The target, a DUF6455 domain-containing protein from Rhodobacterales: MHSLGNPIKHFWLVQDMARSTGVDLAQARRDGRLSPEDWSAMVTRCRGCQWTEGCEHWLDANKQGADAEVPPGCANRAVFDRLRETV

The starting binder, a nanobody numbered sequentially along its chain, as is the target: QVQLQESGGGLVQAGGSLRLSCTYSGQISIFLVIGWFRQAPGKERETVATIVVLLGITQYADAVKGRFTISRDNAKDTVYLEMNSLKPEDTAVYYCASMKRISRGKLYYNWGQGTQVTVSS

Backbone model:
């Protein structure tokens, strides 16, 4: 399996997931907690995700939230959990 | 706030080529997304091509695949749309825009002024 999902769609999905789970990607970047390489890997990992339809439904249900737990089906769960850490 | 300036439009014969430039300035981040769009008279504005500037990730509308190339020159803070094998139906005002994801299903567009491309038969 070498097919990756639509790159721009997944670029937006990563940002939607961050917003719903309370991860401020821009702040993480400014704080040095998210490198350009980390960001590139997150987008690519999302493009390879086997749970895209479930992710979209979850995002629709959680679009107004800002502190939801990262869903276990998210390919970037470990990264989002890391970025959610308190000080 | 990203500020955008298009250039490179003009009149070209069918089968010809043209390169559009979109120079950007202001707040530039690793999340910057630039798209080229076009609007023919009496038609709705449509997406032509999109690039995630710092990652080089691109996407094209089906109508332009294989003929148009979106690219970047980070040293000049410029995104290009190279248009080859032009057809009269490519005639439109071409806009660049920066795009920001506000929320699920919502994008904010910051539009340039547009540049006319006319393809004669």
């Amino acid at each position: 399996m070498h097919s990756l999902g639509n790159p721009i769609k997944h670029f937006w999905l990563v940002q939607d997931m961050a917003r719903s789970t309370g991860v401020d990607l821009a702040q993480a970047r400014r704080d040095g907690r998210l490198s350009p390489e980390d960001w590139s890997a997150m987008v690519t990992r999302c493009r390879g995700c086997q749970w895209t339809e479930g992710c979209e439904h979850w995002l629709d249900a959680n679009k107004q939230g800002a502190d939801a737990e990262v869903p276990p089906g998210c390919a970037n769960r470990a990264v989002f959990d890391r970025l959610r850490e308190t000080v | 706030q990203v500020q955008l300036q298009e250039s490179g439009g003009g009149l070209v014969q069918a089968g010809g080529s043209l390169r559009l430039s979109c120079t950007y300035s202001g707040q530039i981040s690793i999340f910057l997304v630039i798209g080229w769009f076009r609007q023919a008279p009496g038609k709705e504005r449509e997406t032509v091509a999109t690039i995630v500037v710092l990652l080089g990730i691109t996407q094209y509308a089906d109508a332009v695949k294989g003929r148009f190339t979106i690219s970047r020159d980070n040293a000049k803070d410029t995104v290009y749309l190279e248009m080859n094998s032009l057809k009269p139906e490519d005639t439109a005002v071409y806009y660049c825009a920066s795009m920001k994801r506000i929320s699920r299903g919502k994008l904010y567009y910051n539009w340039g002024q547009g540049t006319q491309v006319t393809v004669s038969s």

The site is mostly helical. Target F11, W12 and W39 offer aromatic surfaces, P7 and I8 add nonpolar ones, and D16 and D60 supply negative charge. The binder's CDR1 and CDR2 loops gather around target F11 and W39, while CDR3 covers W12 and meets the aspartates with arginines.

All structures and outcomes here are computed rather than measured. Each round mutates the parent sequence, meaning the best design so far, and is judged against it.

## Round 1: position 30

I30V is predicted to improve binding. The shorter side chain stays against target W39 and trades R29 for A26. Nearby, binder F31 gains target Q15, L54 gains W39 and L55 gains F11, though L55 leaves S40 and M99 loosens from W12. Valine may let the loops settle differently, and it is carried forward.

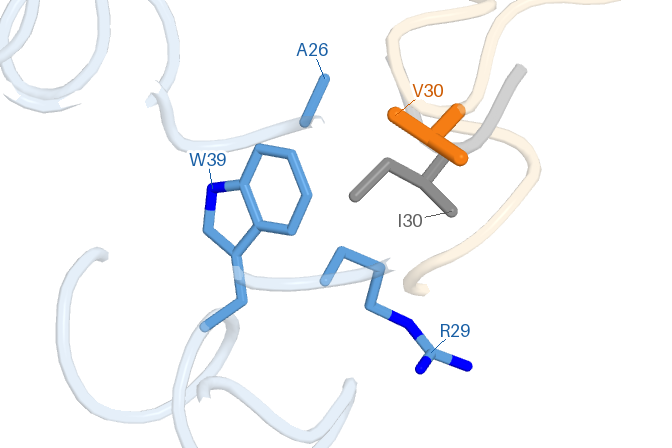
I30V by target A26, R29 and W39, with the old binder laid onto the new pose (old side chain gray, new orange, target blue). These views use one predicted model apiece and draw its polar contacts as dashes; the text follows the consensus of the predictions, so the two can differ.

## Round 2: across CDR2

T50W/L54W/L55T/Q59H has a strongly unfavorable predicted effect. In the parent sequence, both leucines lie against target W39, while T50 and Q59 meet target I8. The variant cannot be placed reliably, so crowding by the tryptophans and loss of leucine packing are only possible explanations.

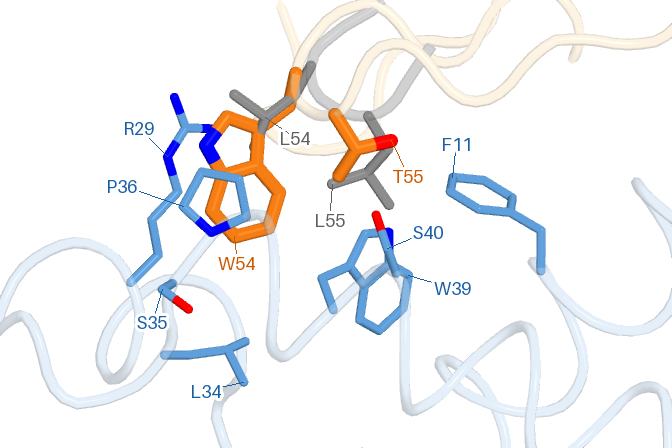
L54W and L55T near target F11, P36 and W39.

## Round 3: all three loops

V33P/V52L/R101F/L107N is modelled as a large regression. The original residues cover target F11 and W12, and binder R101 forms a salt bridge with target D16 that phenylalanine cannot make. No dependable pose emerges, and the mutations cannot be judged separately.

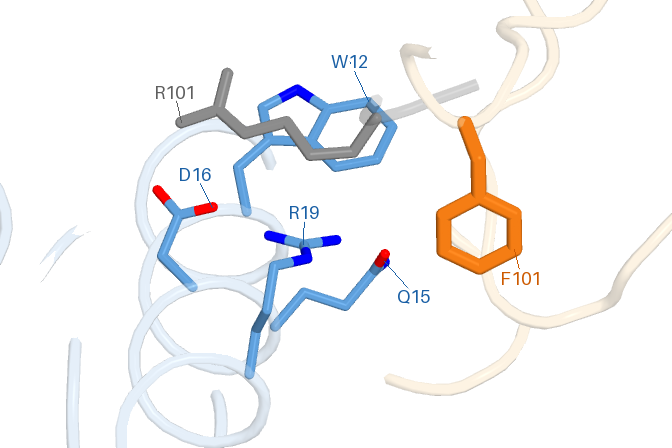
R101F by target W12 and D16, with the variant laid onto the earlier pose.

## Round 4: position 103

Where S103R is made, predicted affinity slips. Serine and arginine both merely graze target D16 and R19, so the added charge earns no salt bridge. Repulsion from R19 is conceivable, but the contacts do not explain the loss.

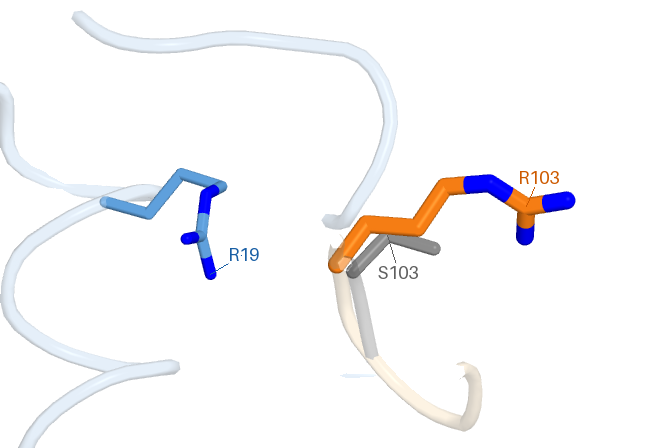
S103R beside target R19.

## Round 5: position 99

The binder with M99F should bind about as avidly as the parent sequence. Phenylalanine rests against target W12, which methionine only brushes, yet the added aromatic contact brings no evident benefit. Methionine stays.

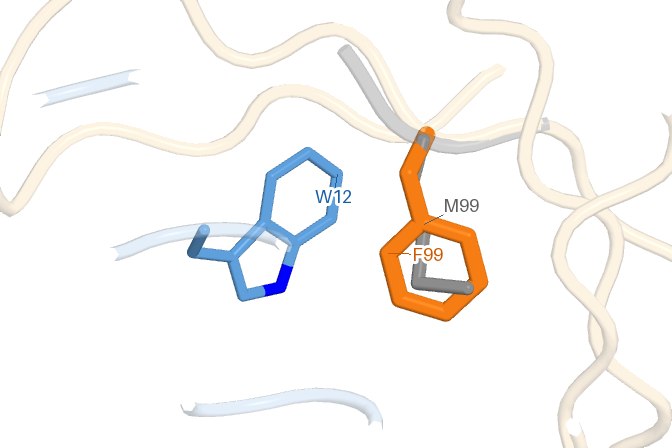
M99F beside target W12.

## Round 6: position 55

L55T gives much weaker computed binding. Leucine spans target F11, P36 and W39, whereas the shorter, more polar threonine scarcely reaches W39. Binder V30 also loses target A26 and W39, and F31 loses Q15, suggesting that this leucine supports the neighboring loop as well as covering nonpolar surface.

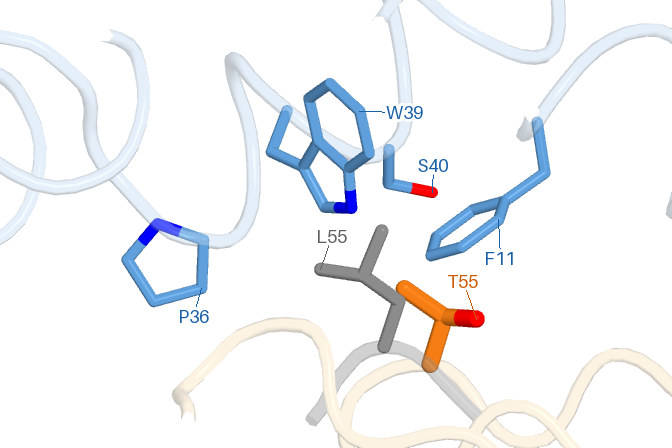
L55T among target F11, P36, W39 and S40.

## Round 7: along CDR2

T50S/V52P/I57V/Q59L is expected to impair binding. Binder S50 keeps target I8, and P52 touches both I8 and F11. However, binder V57 loses target V43, L59 loses P7, and the unchanged L54 leaves W39. Thinner nonpolar coverage may be responsible, though no mutation is isolated.

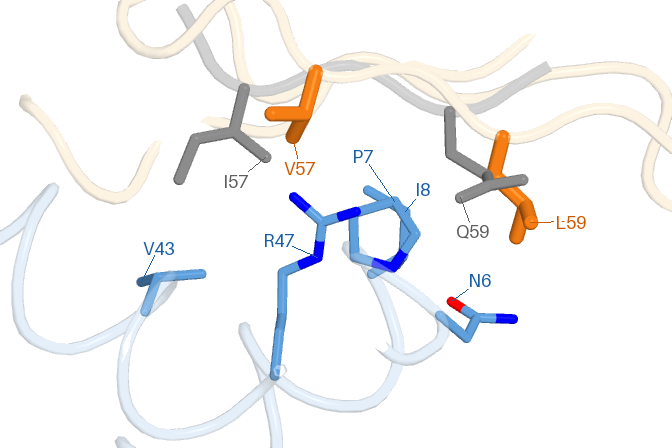
Q59L and I57V near target N6, P7, I8 and V43.

## Round 8: nonpolar and charged contacts

For V30N/F31W/L55Y/R104Q, the predicted effect is strongly unfavorable. The pose shifts: N30 has no lasting contact, and the larger rings at binder positions 31 and 55 keep target W39 but change other partners. Binder Q104 loses arginine's salt bridges to target D16 and D60, a plausible cost that cannot be separated from the rest.

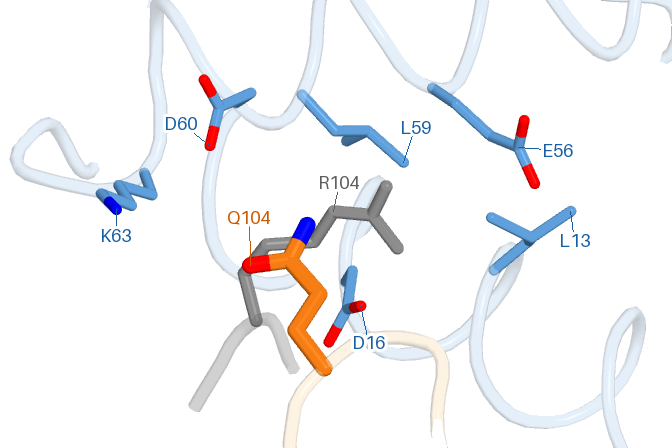
R104Q among target D16, E56, L59, D60 and K63.

## Round 9: a ring at position 55

L55F is a large step back in modelled binding. Phenylalanine keeps target P36 and W39 but exchanges F11 for S40, and binder L54 loses target W39. Taken with L55T, this suggests that the position depends on leucine's size and shape as well as its hydrophobicity.

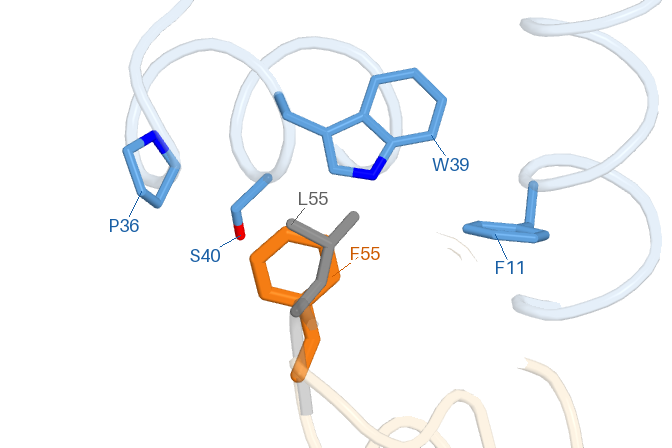
L55F among target F11, P36, W39 and S40.

## Round 10: position 52 with CDR3

With V52A/M99R/S103G/L107I, predicted affinity falls sharply. In the parent sequence, V52 meets target F11 and L107 meets target W12, while M99 and S103 make only glancing contact. The variant has no reliable pose, leaving the cause unresolved.

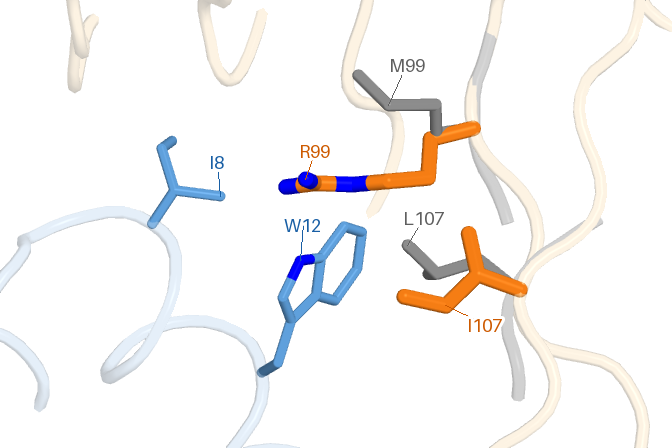
M99R and L107I by target I8 and W12, with the variant laid onto the earlier pose.

## Round 11: position 52 with other CDR3 mutations

The binder with V52A/M99Q/G105R/Y108W should bind more avidly than the parent sequence. Alanine still reaches target F11, and glutamine both lies against target W12 and hydrogen-bonds to it. Binder F31 and K106 also gain that tryptophan as L107 leaves it, while R105 and W108 make no steady contact.

Tryptophan offers a polar NH as well as a flat face, which may explain why glutamine suits it, but the credit belongs to the set. All four mutations are carried forward.

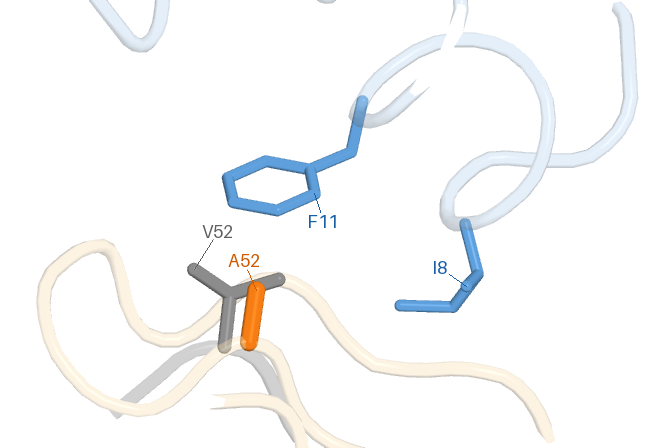
V52A beside target I8 and F11.

## Round 12: CDR1 and CDR2

V30F/T50I/A52P/L55K yields far weaker computed binding, with no trustworthy pose. The replaced residues cover target I8, F11, A26, P36 and W39. A charged lysine in leucine's nonpolar niche is a reasonable suspect given the other results at binder position 55, but any of the four may contribute.

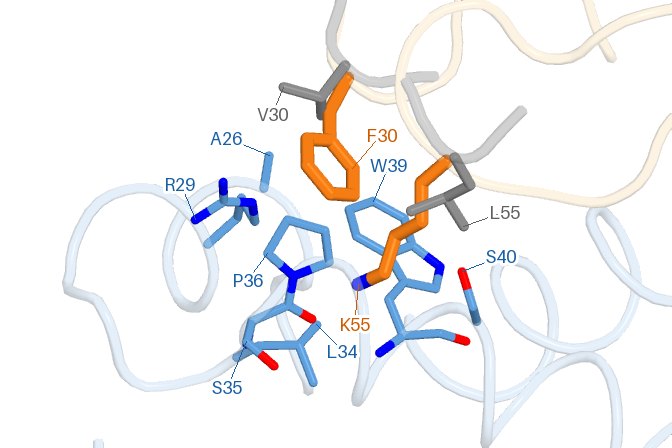
L55K and V30F near target A26, P36 and W39, with the variant laid onto the earlier pose.

## Round 13: position 106

K106S is predicted to improve binding. Lysine lies against target W12 and serine only skims it, but binder R104 gains a hydrogen bond to the backbone of target E56. The small side chain may let CDR3 seat that arginine better. Serine joins the parent sequence.

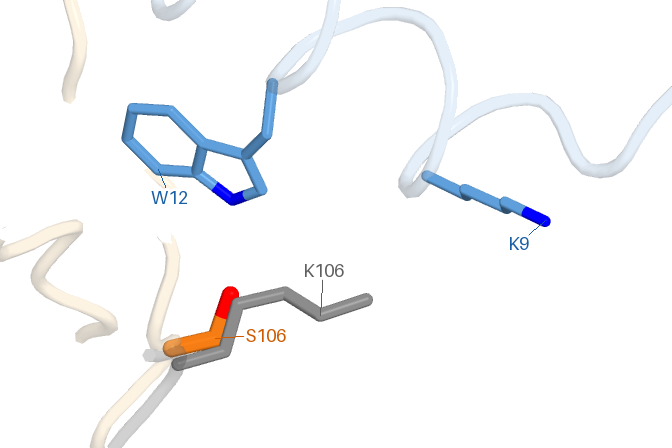
K106S near target K9 and W12.

## Round 14: position 50

T50G has essentially no predicted effect. Glycine gives up threonine's contact with target I8, which suggests that this contact contributes little. The parent sequence keeps threonine.

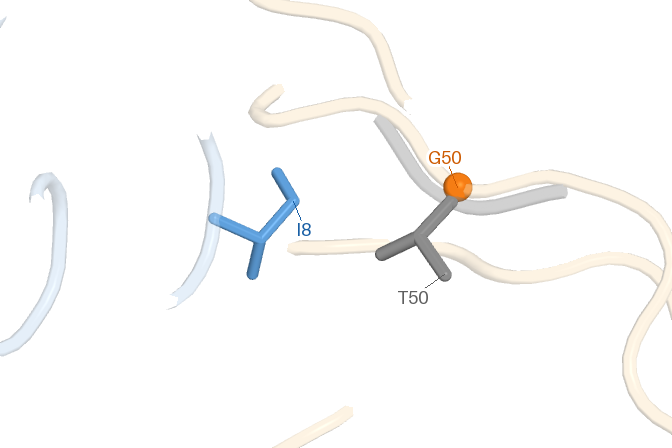
T50G beside target I8.

## Round 15: position 30 again

V30I leaves modelled binding about level with the parent sequence. Isoleucine adds target R29 while holding W39 and A26, the last of which it lacks in the starting design. Valine's advantage in round 1 thus seems to depend on the surrounding sequence. Valine is retained.

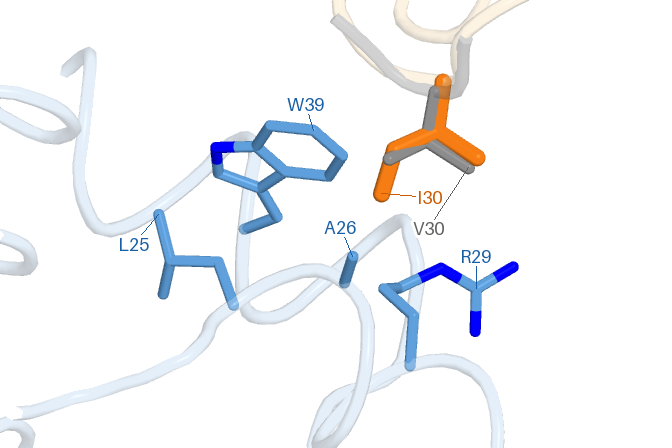
V30I among target L25, A26, R29 and W39.

## Round 16: restoring starting residues

Where V30I/Q99M/S106K/W108Y is made, predicted affinity drops. Methionine touches target W12 without glutamine's hydrogen bond, and isoleucine trades target A26 for R29. Binder F31 loses target W12 and Q15, and L54 loses W39, while binder K106 and Y108 make no lasting contact. New polar contacts from binder R101 and R104 apparently fail to compensate. Round 13 points to lysine as part of the cost.

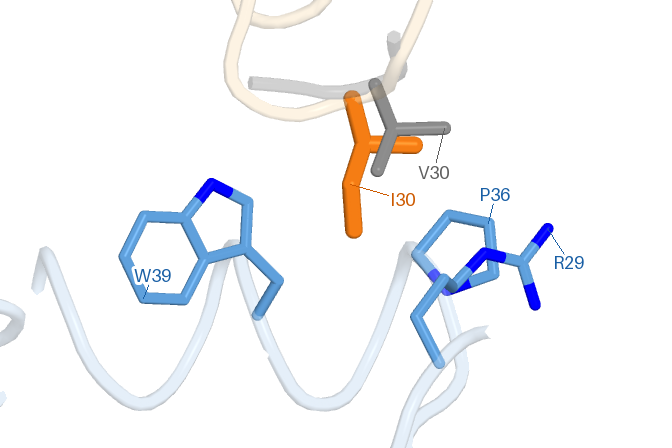
V30I by target R29, P36 and W39, with the old binder laid onto the new pose.

## Round 17: CDR2 and CDR3

The binder with I51V/L54F/S103A/S106Y should bind less avidly than the parent sequence. Positions 51 and 103 remain marginal contacts. Phenylalanine loses leucine's hold on target W39, and binder Q59 loses a hydrogen bond to the backbone of target I8. Tyrosine gains packing against target W12, but the losses may outweigh any benefit.

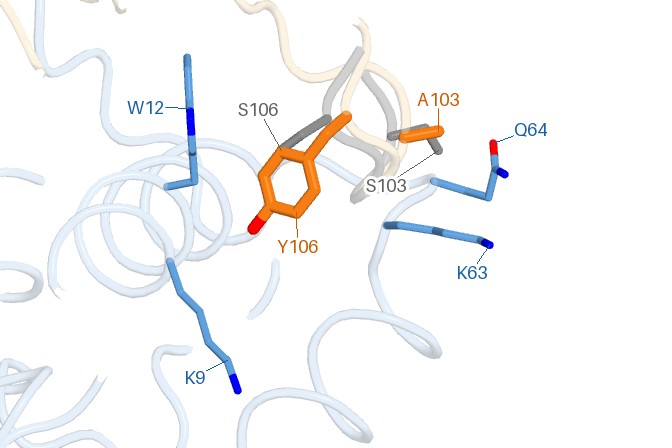
S106Y and S103A near target K9, W12, K63 and Q64.

## The resulting design

The best design comes from round 13. It carries I30V/V52A/M99Q/G105R/K106S/Y108W and is predicted to bind far better than the start, with a confidently modelled interface.

Its sequence: QVQLQESGGGLVQAGGSLRLSCTYSGQISVFLVIGWFRQAPGKERETVATIAVLLGITQYADAVKGRFTISRDNAKDTVYLEMNSLKPEDTAVYYCASQKRISRRSLWYNWGQGTQVTVSS

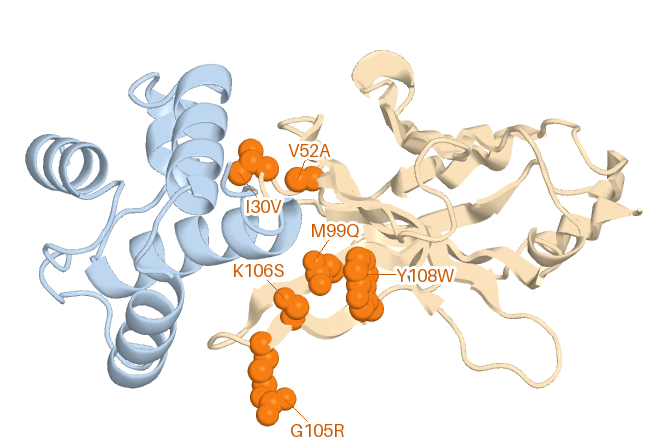
The final complex, with the target pale blue, the binder pale orange and the side chains that differ from the start as orange spheres.

## What the target wants

The predictions favor closely fitted nonpolar side chains around target F11 and W39, supplied by binder V30, F31, V33, A52, L54 and L55. The evidence is clearest for leucine at 55, while position 30 accepts valine or isoleucine in the final design. Binder I57 and Q59 cover the region around target P7, and the side chain of binder T50 appears dispensable.

In CDR3, the favored arrangement has Q99 hydrogen-bonding to target W12, a small serine at 106, and arginines at 101 and 104 facing target D16, the latter also reaching D60. Of these, only the serine is tested alone.

The predictions argue against threonine or phenylalanine at binder position 55, arginine at 103 and lysine at 106. Less directly, they discourage aromatic rings at 54 and removal of either salt-bridging arginine. Added contact is not enough in itself, and a smaller side chain can be preferable where it appears to let its neighbors fit.